# Building a nanobody interface on a TerB family protein, swap by swap

The target was a TerB family tellurite resistance protein from Myxococcales; the sequence may be one domain of it. The binder was a nanobody (VHH).

Target sequence: MSNDNSLVDALAFLYVTFGQATDGTLTADEMRTLAEKLGKRAPELSLEQLGQVLRSTVTAYKGVGSREEKIERAQQHAAVLRDSVDEGMRQAIINDLSAIAAADGEVSDQEQAFIARTAQTLGVALPS

Starting nanobody: QVQLVESGGGSAQPGGSLRLSCAVSGSSFLTYTMGWFRQAPGKQRELVARINIGTGITNYADSVKGRFTISRDNGWNTVYLQSNSLKPEDSAVYYCNVKVLRLEDLGPEDYWGQGTQVTVSS

Predicted complex (target, then binder):
């Protein structure tokens, strides 16, 4: 919609792509963790705004064609975030992805690979 | 489906204290904010205190600042309103309010408790 939410939209797309592209379906626990982390990174959002961002993001994500295109679009958003936020926020983003991955107790190889690629794009170290 | 359990209302003398609690349970939602509103006879329902469950950021009505404290448990399902230095003008029905994001359709939803009376005698 407007450009004044572009960082939130980029963050939301990155997080939704992570949950969907790695196993094809967001679990309830993953969605809860994702929504919690997004709300924490954008505390100025009302609940209505958080819901709208998430709904719009899921719709946009489903409108992208292949899984590879979805992942590439997510990395484009990661690059925007790299250029727009400080290192502390970039590290927080990687920590959020790790928390979302761990929400159901196991972190798959695909999730690890996505986190590693995103850390490279953001220019930050992987969590130990 | 969201379920609310309120407790802690009753009577107090001026200067006294009461502690209200509100617990939310259920599945398939993210609890976003929890808090308390109150309504005295003939008046509009007004915010008393609210907490964002994820961030811990609180809001208070000016009339209760310094006297009331909202807090949450570590599980983020229960909030407490510690109501100190009570005054007769604090007498009202207190309603728990919970705002959630439904996980199935990512829509917002409000829930309200049945209300509990707080009466501060003069």

Nothing here was measured: the structures were predicted, and every binding outcome was read from how the modelled interface scored.

## The site

The starting nanobody was modelled against a mostly helical surface of the target. Target M31, R32, A35 and E36 lay on one helical stretch, and L47, L50, L54 and R55 on another, with L45 and S46 in a loop. The surface was largely greasy, with charge at R32, E36 and R55.

Binder CDR1 used L30 against R32, A35 and E36, and Y32 against S46, L47 and L50, with a side-chain hydrogen bond to the backbone of L45. The backbone of binder F29 hydrogen-bonded to R32. In CDR3, L101 and P108 met L47, L103 met M31 and R32, and L106 covered M31, L54 and R55, with a backbone hydrogen bond to R55.

## F29->Y

This CDR1 swap added a hydroxyl to an aromatic ring. The mutant was less likely to bind, by the model, so the starting design stayed in place. F29 had touched the target's R32 through its backbone, and the model could no longer place residue 29 reliably. A backbone contact need not depend on the side chain, so the contacts do not explain the loss.

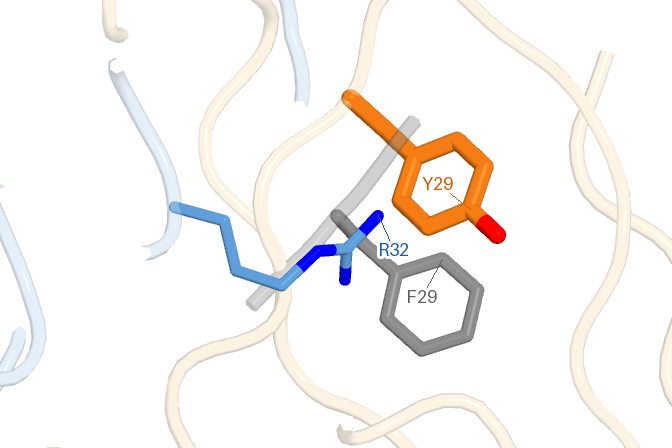
Binder F29->Y, with the old side chain in gray, the new one in orange and the target's R32 in blue. Each close-up shows one of several predicted models, with close polar atoms joined by dashes; the description keeps to bonds found in a majority of the models.

## K99->R, L103->N and L106->R

Three CDR3 swaps came together, and they were expected to hurt binding; none was kept. K99 had made only slight contact with target L47. L103 had rested on M31 and R32, and L106 on M31, L54 and R55. None of the three new side chains had a reliable modelled position. A likely reason is that polar N103 and charged R106 suited the greasy surface poorly, though the swaps were not separated.

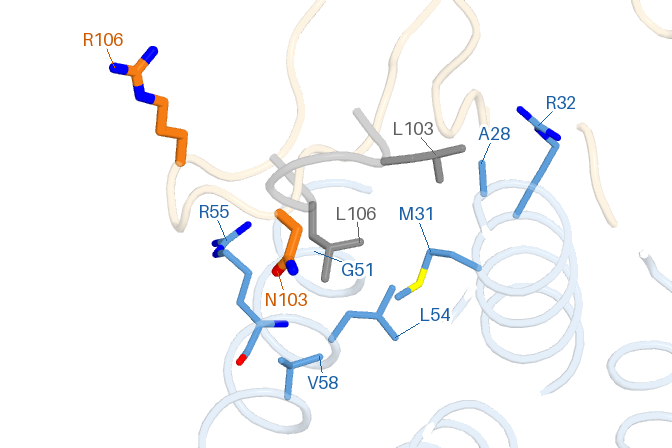
Binder L103->N and L106->R laid onto the earlier design's pose, near target M31, R32, L54 and R55.

## T55->V and L101->T

This mutant paired a CDR2 swap with one in CDR3. Its predicted affinity was lower than that of the best design so far, which remained the starting one. T55 had only grazed target K40 and P43, while L101 had sat against L47. Neither new residue was placed with confidence. Threonine is smaller and more polar than leucine, so T101 may have covered L47 less well, but V55 could also have contributed.

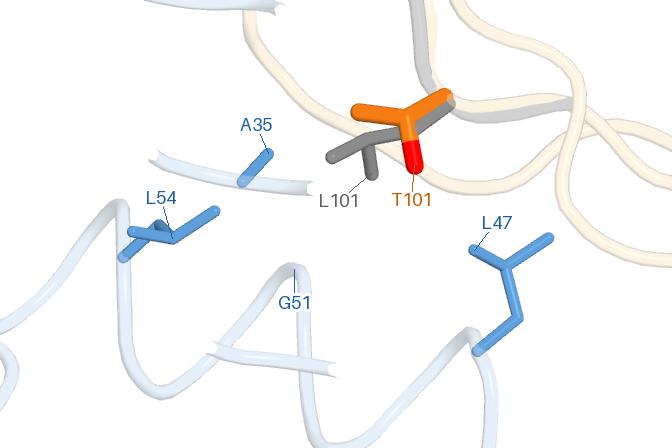
Binder L101->T laid onto the earlier design's pose, near target L47, G51 and L54.

## L106->W, G107->E and E109->A

Here three neighbouring CDR3 positions changed at once. The mutant was more likely to bind, by the model, and all three swaps were carried forward. W106 kept M31, L54 and the backbone hydrogen bond to target R55, and reached A35 as well. E107 formed a salt bridge with R55, where G107 had made little contact. Position 109 had no steady contact before or after. L101 also gained G51, and L103 gained A28. The added aromatic surface and the paired charges probably both suited the site, but their shares cannot be told apart.

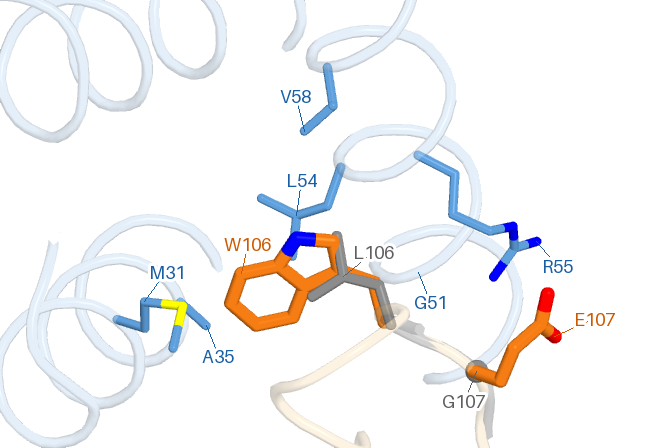
Binder L106->W and G107->E, near target M31, A35, L54 and R55.

## L30->F

This single CDR1 swap exchanged one greasy side chain for a larger, aromatic one. It was expected to enhance affinity by a large margin, and F30 joined the best design so far. The listed partners were the same before and after: target R32, A35 and E36. Phenylalanine's greater bulk may simply have covered that patch more fully.

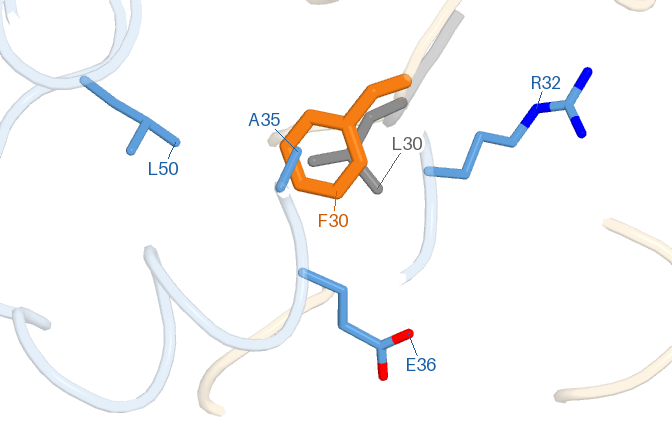
Binder L30->F, near target R32, A35 and E36.

## T31->V

A neighbouring CDR1 residue lost its hydroxyl in this swap. Predicted affinity was about the same, and T31 was retained. Neither T31 nor V31 had a steady contact with the target, which fits the flat result. Binder K99 did pick up L47, without a visible benefit.

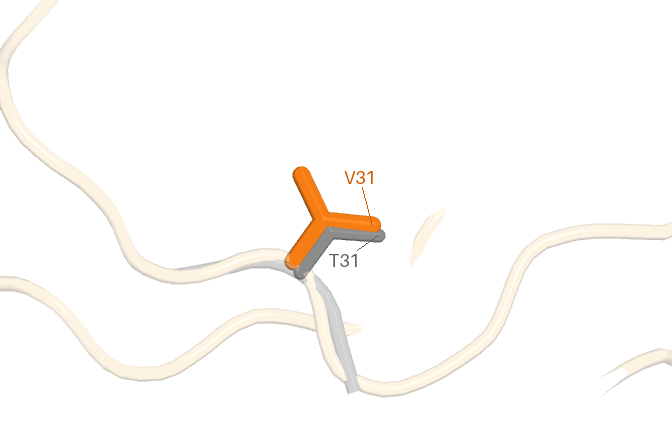
Binder T31->V, with no target residue close enough to be drawn.

## F30->L, W106->L and P108->T

Two of these swaps restored starting residues, and the third changed P108 in CDR3. The modelled interaction got far weaker, and the best design so far kept F30, W106 and P108. F30 had covered target R32, A35 and E36; W106 had covered M31, A35 and L54; P108 had touched L47. All three replacements lacked a dependable position. Losing two aromatic side chains probably cost greasy contact, while the part played by T108 is unknown.

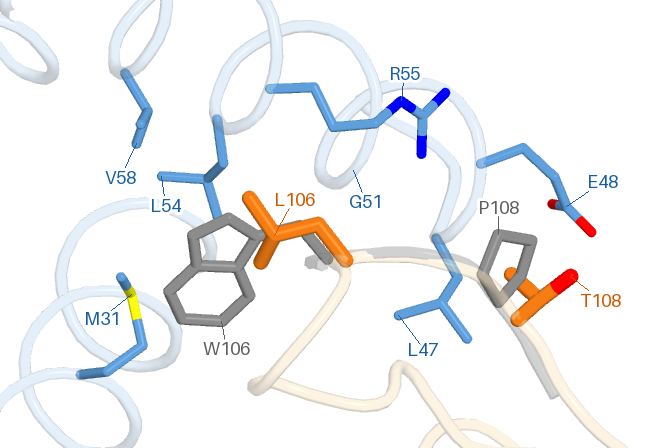
Binder W106->L and P108->T, near target M31, L47, L54 and R55.

## F30->N

This swap stood alone, putting a small polar side chain at position 30. It was expected to hurt badly, and F30 stayed. Where F30 had covered target R32, A35 and E36, N30 kept only A35. Asparagine is smaller and more polar, a plausible reason for the lost coverage.

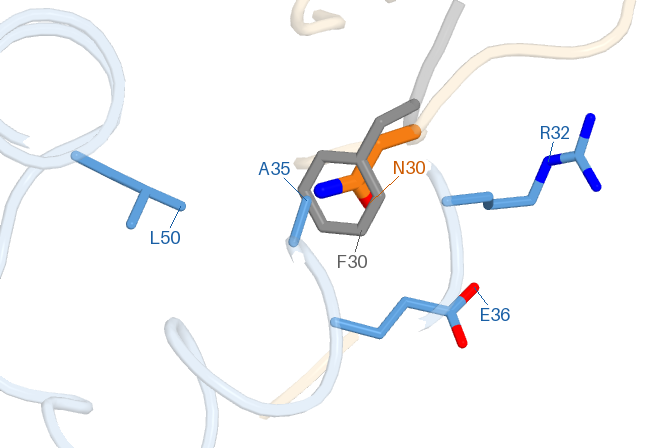
Binder F30->N, near target R32, A35 and E36.

## S27->K and L101->K

Both swaps, one in CDR1 and one in CDR3, introduced a lysine. Predicted affinity was much lower, and neither was adopted. In the best design so far, the backbone of S27 hydrogen-bonded to target R32, and L101 sat against L47, L50 and G51. The model settled on no clear place for either lysine. The new positive charges probably fitted poorly beside R32 and the leucines, though the pair does not show which mattered more.

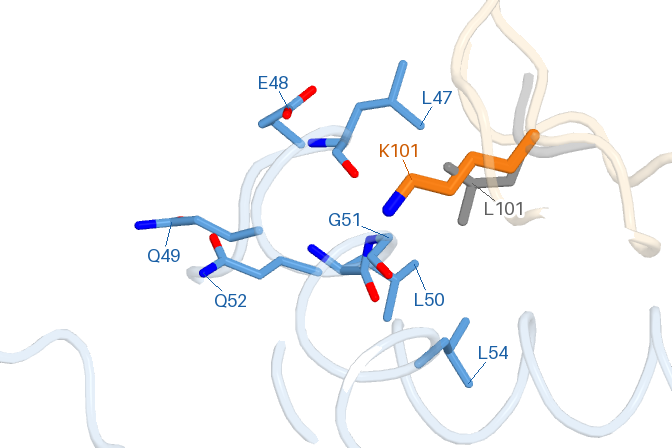
Binder L101->K laid onto the earlier design's pose, near target L47, L50 and G51.

## N52->R and I53->S

These adjacent CDR2 residues had no steady contact with the target. With both swapped, the mutant was more likely to bind, by the model, and R52 and S53 were carried forward. The R52 side chain hydrogen-bonded to the target's backbone at G39, P43 and L45, and also lay against P43. S53 still touched nothing steadily. Elsewhere, Y32 gained a hydrogen bond to the backbone of L47 and K99 met L47, while S27 lost its bond to R32. Arginine's long, polar side chain probably helped by reaching the loop, although S53 was not tested apart.

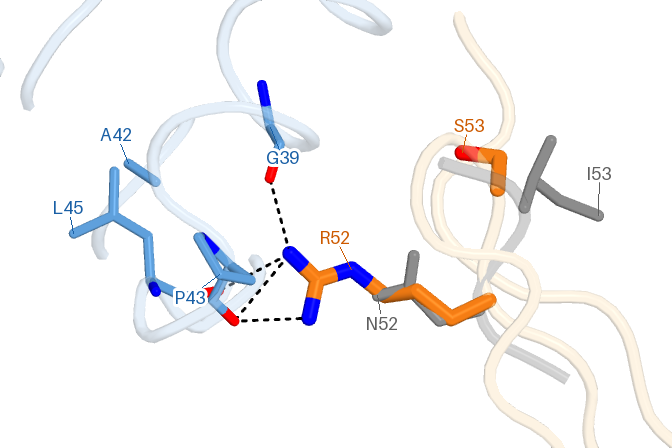
Binder N52->R and I53->S, near target G39, P43 and L45.

## R52->N and W106->L

This mutant restored two starting residues while keeping S53. It was less likely to bind, by the model, so R52 and W106 remained. N52 lost every contact R52 had made with target G39, P43 and L45. L106 gave up A35 but kept M31, L54 and the backbone hydrogen bond to R55. Y32 and K99 also lost contacts. The shorter side chain at 52 could explain part of the drop, but the share due to L106 is unclear.

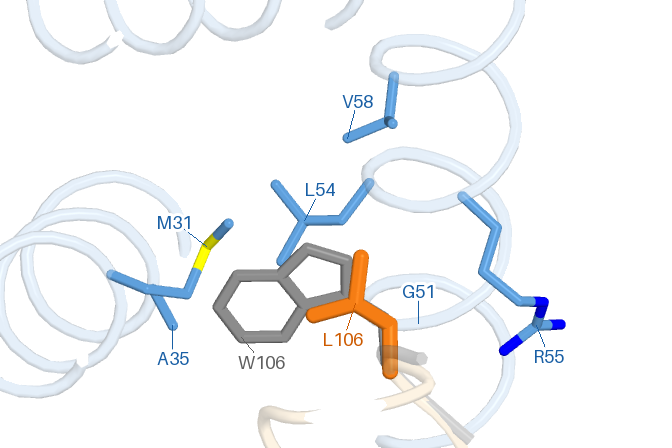
Binder W106->L, near target M31, A35, L54 and R55.

## Y32->W and G54->R

One swap enlarged a CDR1 aromatic, and the other put a second arginine in CDR2. Together they were expected to reduce affinity sharply, and neither was kept. W32 still covered target S46, L47 and L50, but Y32's hydrogen bonds to the backbone of L45 and L47 were gone. R54 reached G39 and P43, while R52 lost its hydrogen bonds to P43 and L45. The two arginines may have competed for the same loop, on top of the loss of tyrosine's hydroxyl.

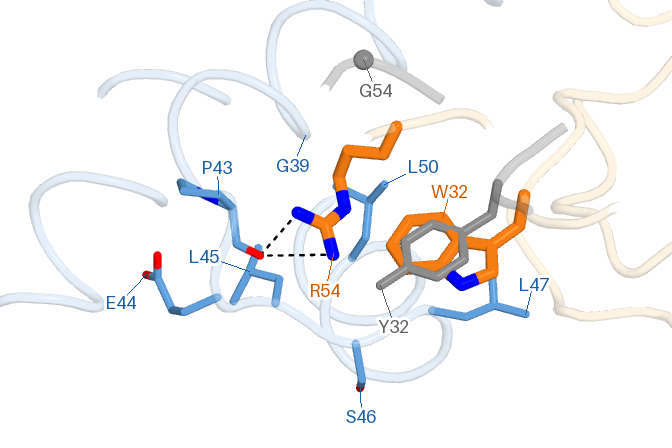
Binder Y32->W and G54->R, near target G39, P43, L45, S46, L47 and L50.

## L103->S and E107->K

This CDR3 pair replaced a greasy residue with a small polar one and reversed a charge. The modelled interaction became far weaker, and the best design so far was unchanged. L103 had covered target A28, M31 and R32, while E107 had held a salt bridge with R55. Neither replacement could be placed with confidence. K107 would be expected to repel R55, but the loss of L103 may have mattered as much.

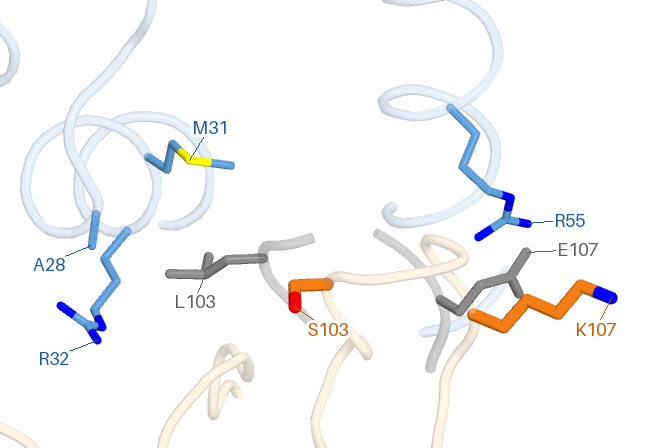
Binder L103->S and E107->K laid onto the earlier design's pose, near target A28, M31, R32 and R55.

## F30->A and W106->F

Both large aromatic positions were trimmed, one to a methyl group and the other to a smaller ring. Predicted affinity was lower, and F30 and W106 stayed. A30 kept only target R32, losing A35 and E36. F106 held M31, L54 and the backbone hydrogen bond to R55, but not A35. Contacts from Y32, R52 and K99 thinned too. Reduced bulk is the likely common cause, with the split between the two swaps unresolved.

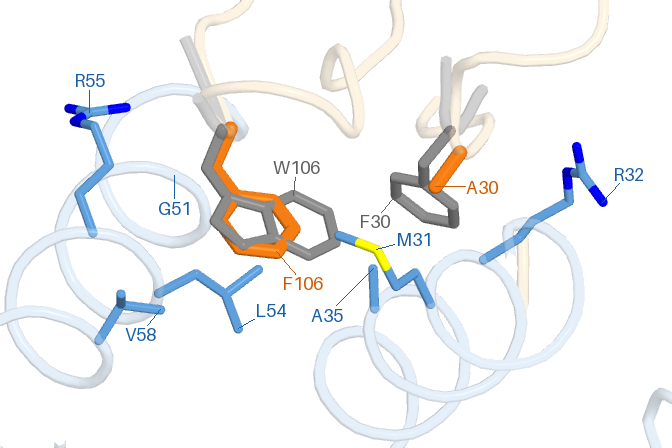
Binder F30->A and W106->F, near target M31, R32, A35, L54 and R55.

## Y32->I, T55->R and L103->A

The last mutant changed one residue in each CDR. It was far less likely to bind, by the model, and none of its swaps was adopted. Y32 had bonded to the backbone of target L45 and L47 and covered S46, L47 and L50; T55 had touched P43; L103 had covered A28, M31 and R32. All three new residues lacked a trustworthy position. Isoleucine cannot replace tyrosine's hydrogen bonds, which may explain part of the loss.

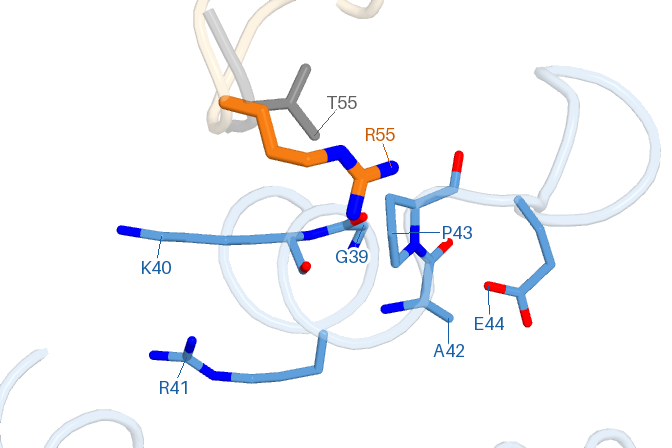
Binder T55->R laid onto the earlier design's pose, near target P43.

## The best design

The overall best was the design carrying L30->F, N52->R, I53->S, L106->W, G107->E and E109->A. It was far more likely to bind than the starting nanobody, by the model.

Final nanobody: QVQLVESGGGSAQPGGSLRLSCAVSGSSFFTYTMGWFRQAPGKQRELVARIRSGTGITNYADSVKGRFTISRDNGWNTVYLQSNSLKPEDSAVYYCNVKVLRLEDWEPADYWGQGTQVTVSS

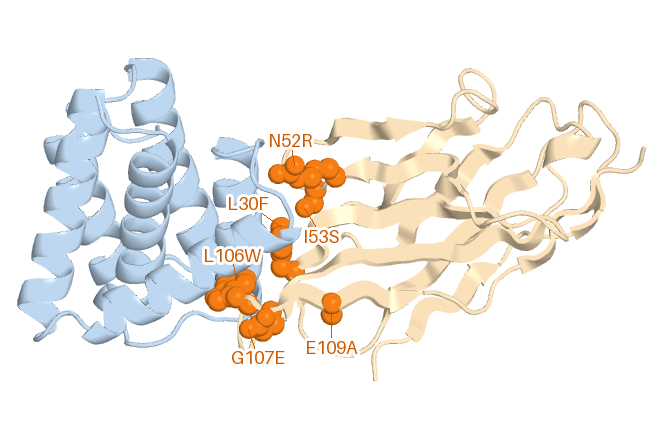
The whole final complex, with the target in pale blue, the binder in pale orange and the side chains that differ from the start as orange spheres.

## What this target wants from a binder

The predictions favor a large aromatic side chain at binder position 30, against target R32, A35 and E36. This is the firmest lesson: phenylalanine beat leucine and asparagine failed, each as a lone swap. Position 106 also seemed to want aromatic bulk, ideally tryptophan, over M31, A35 and L54, though it never changed alone.

Tyrosine at 32 appeared to matter for both its ring and its hydroxyl, next to L45, S46, L47 and L50. Leucine looked best at 101, against L47, L50 and G51, and at 103, against A28, M31 and R32. Polar or smaller replacements at these two positions always came with losses, but always in company. An acidic residue at 107 suited target R55, and a long arginine at 52 suited the loop backbone around P43 and L45; both readings rest on combined swaps.

The predictions advise against lysine at 27, 101 or 107 and a second arginine at 54, again without isolating any of them. F29 is best left alone, for reasons the contacts do not show, while position 31 seemed tolerant of valine.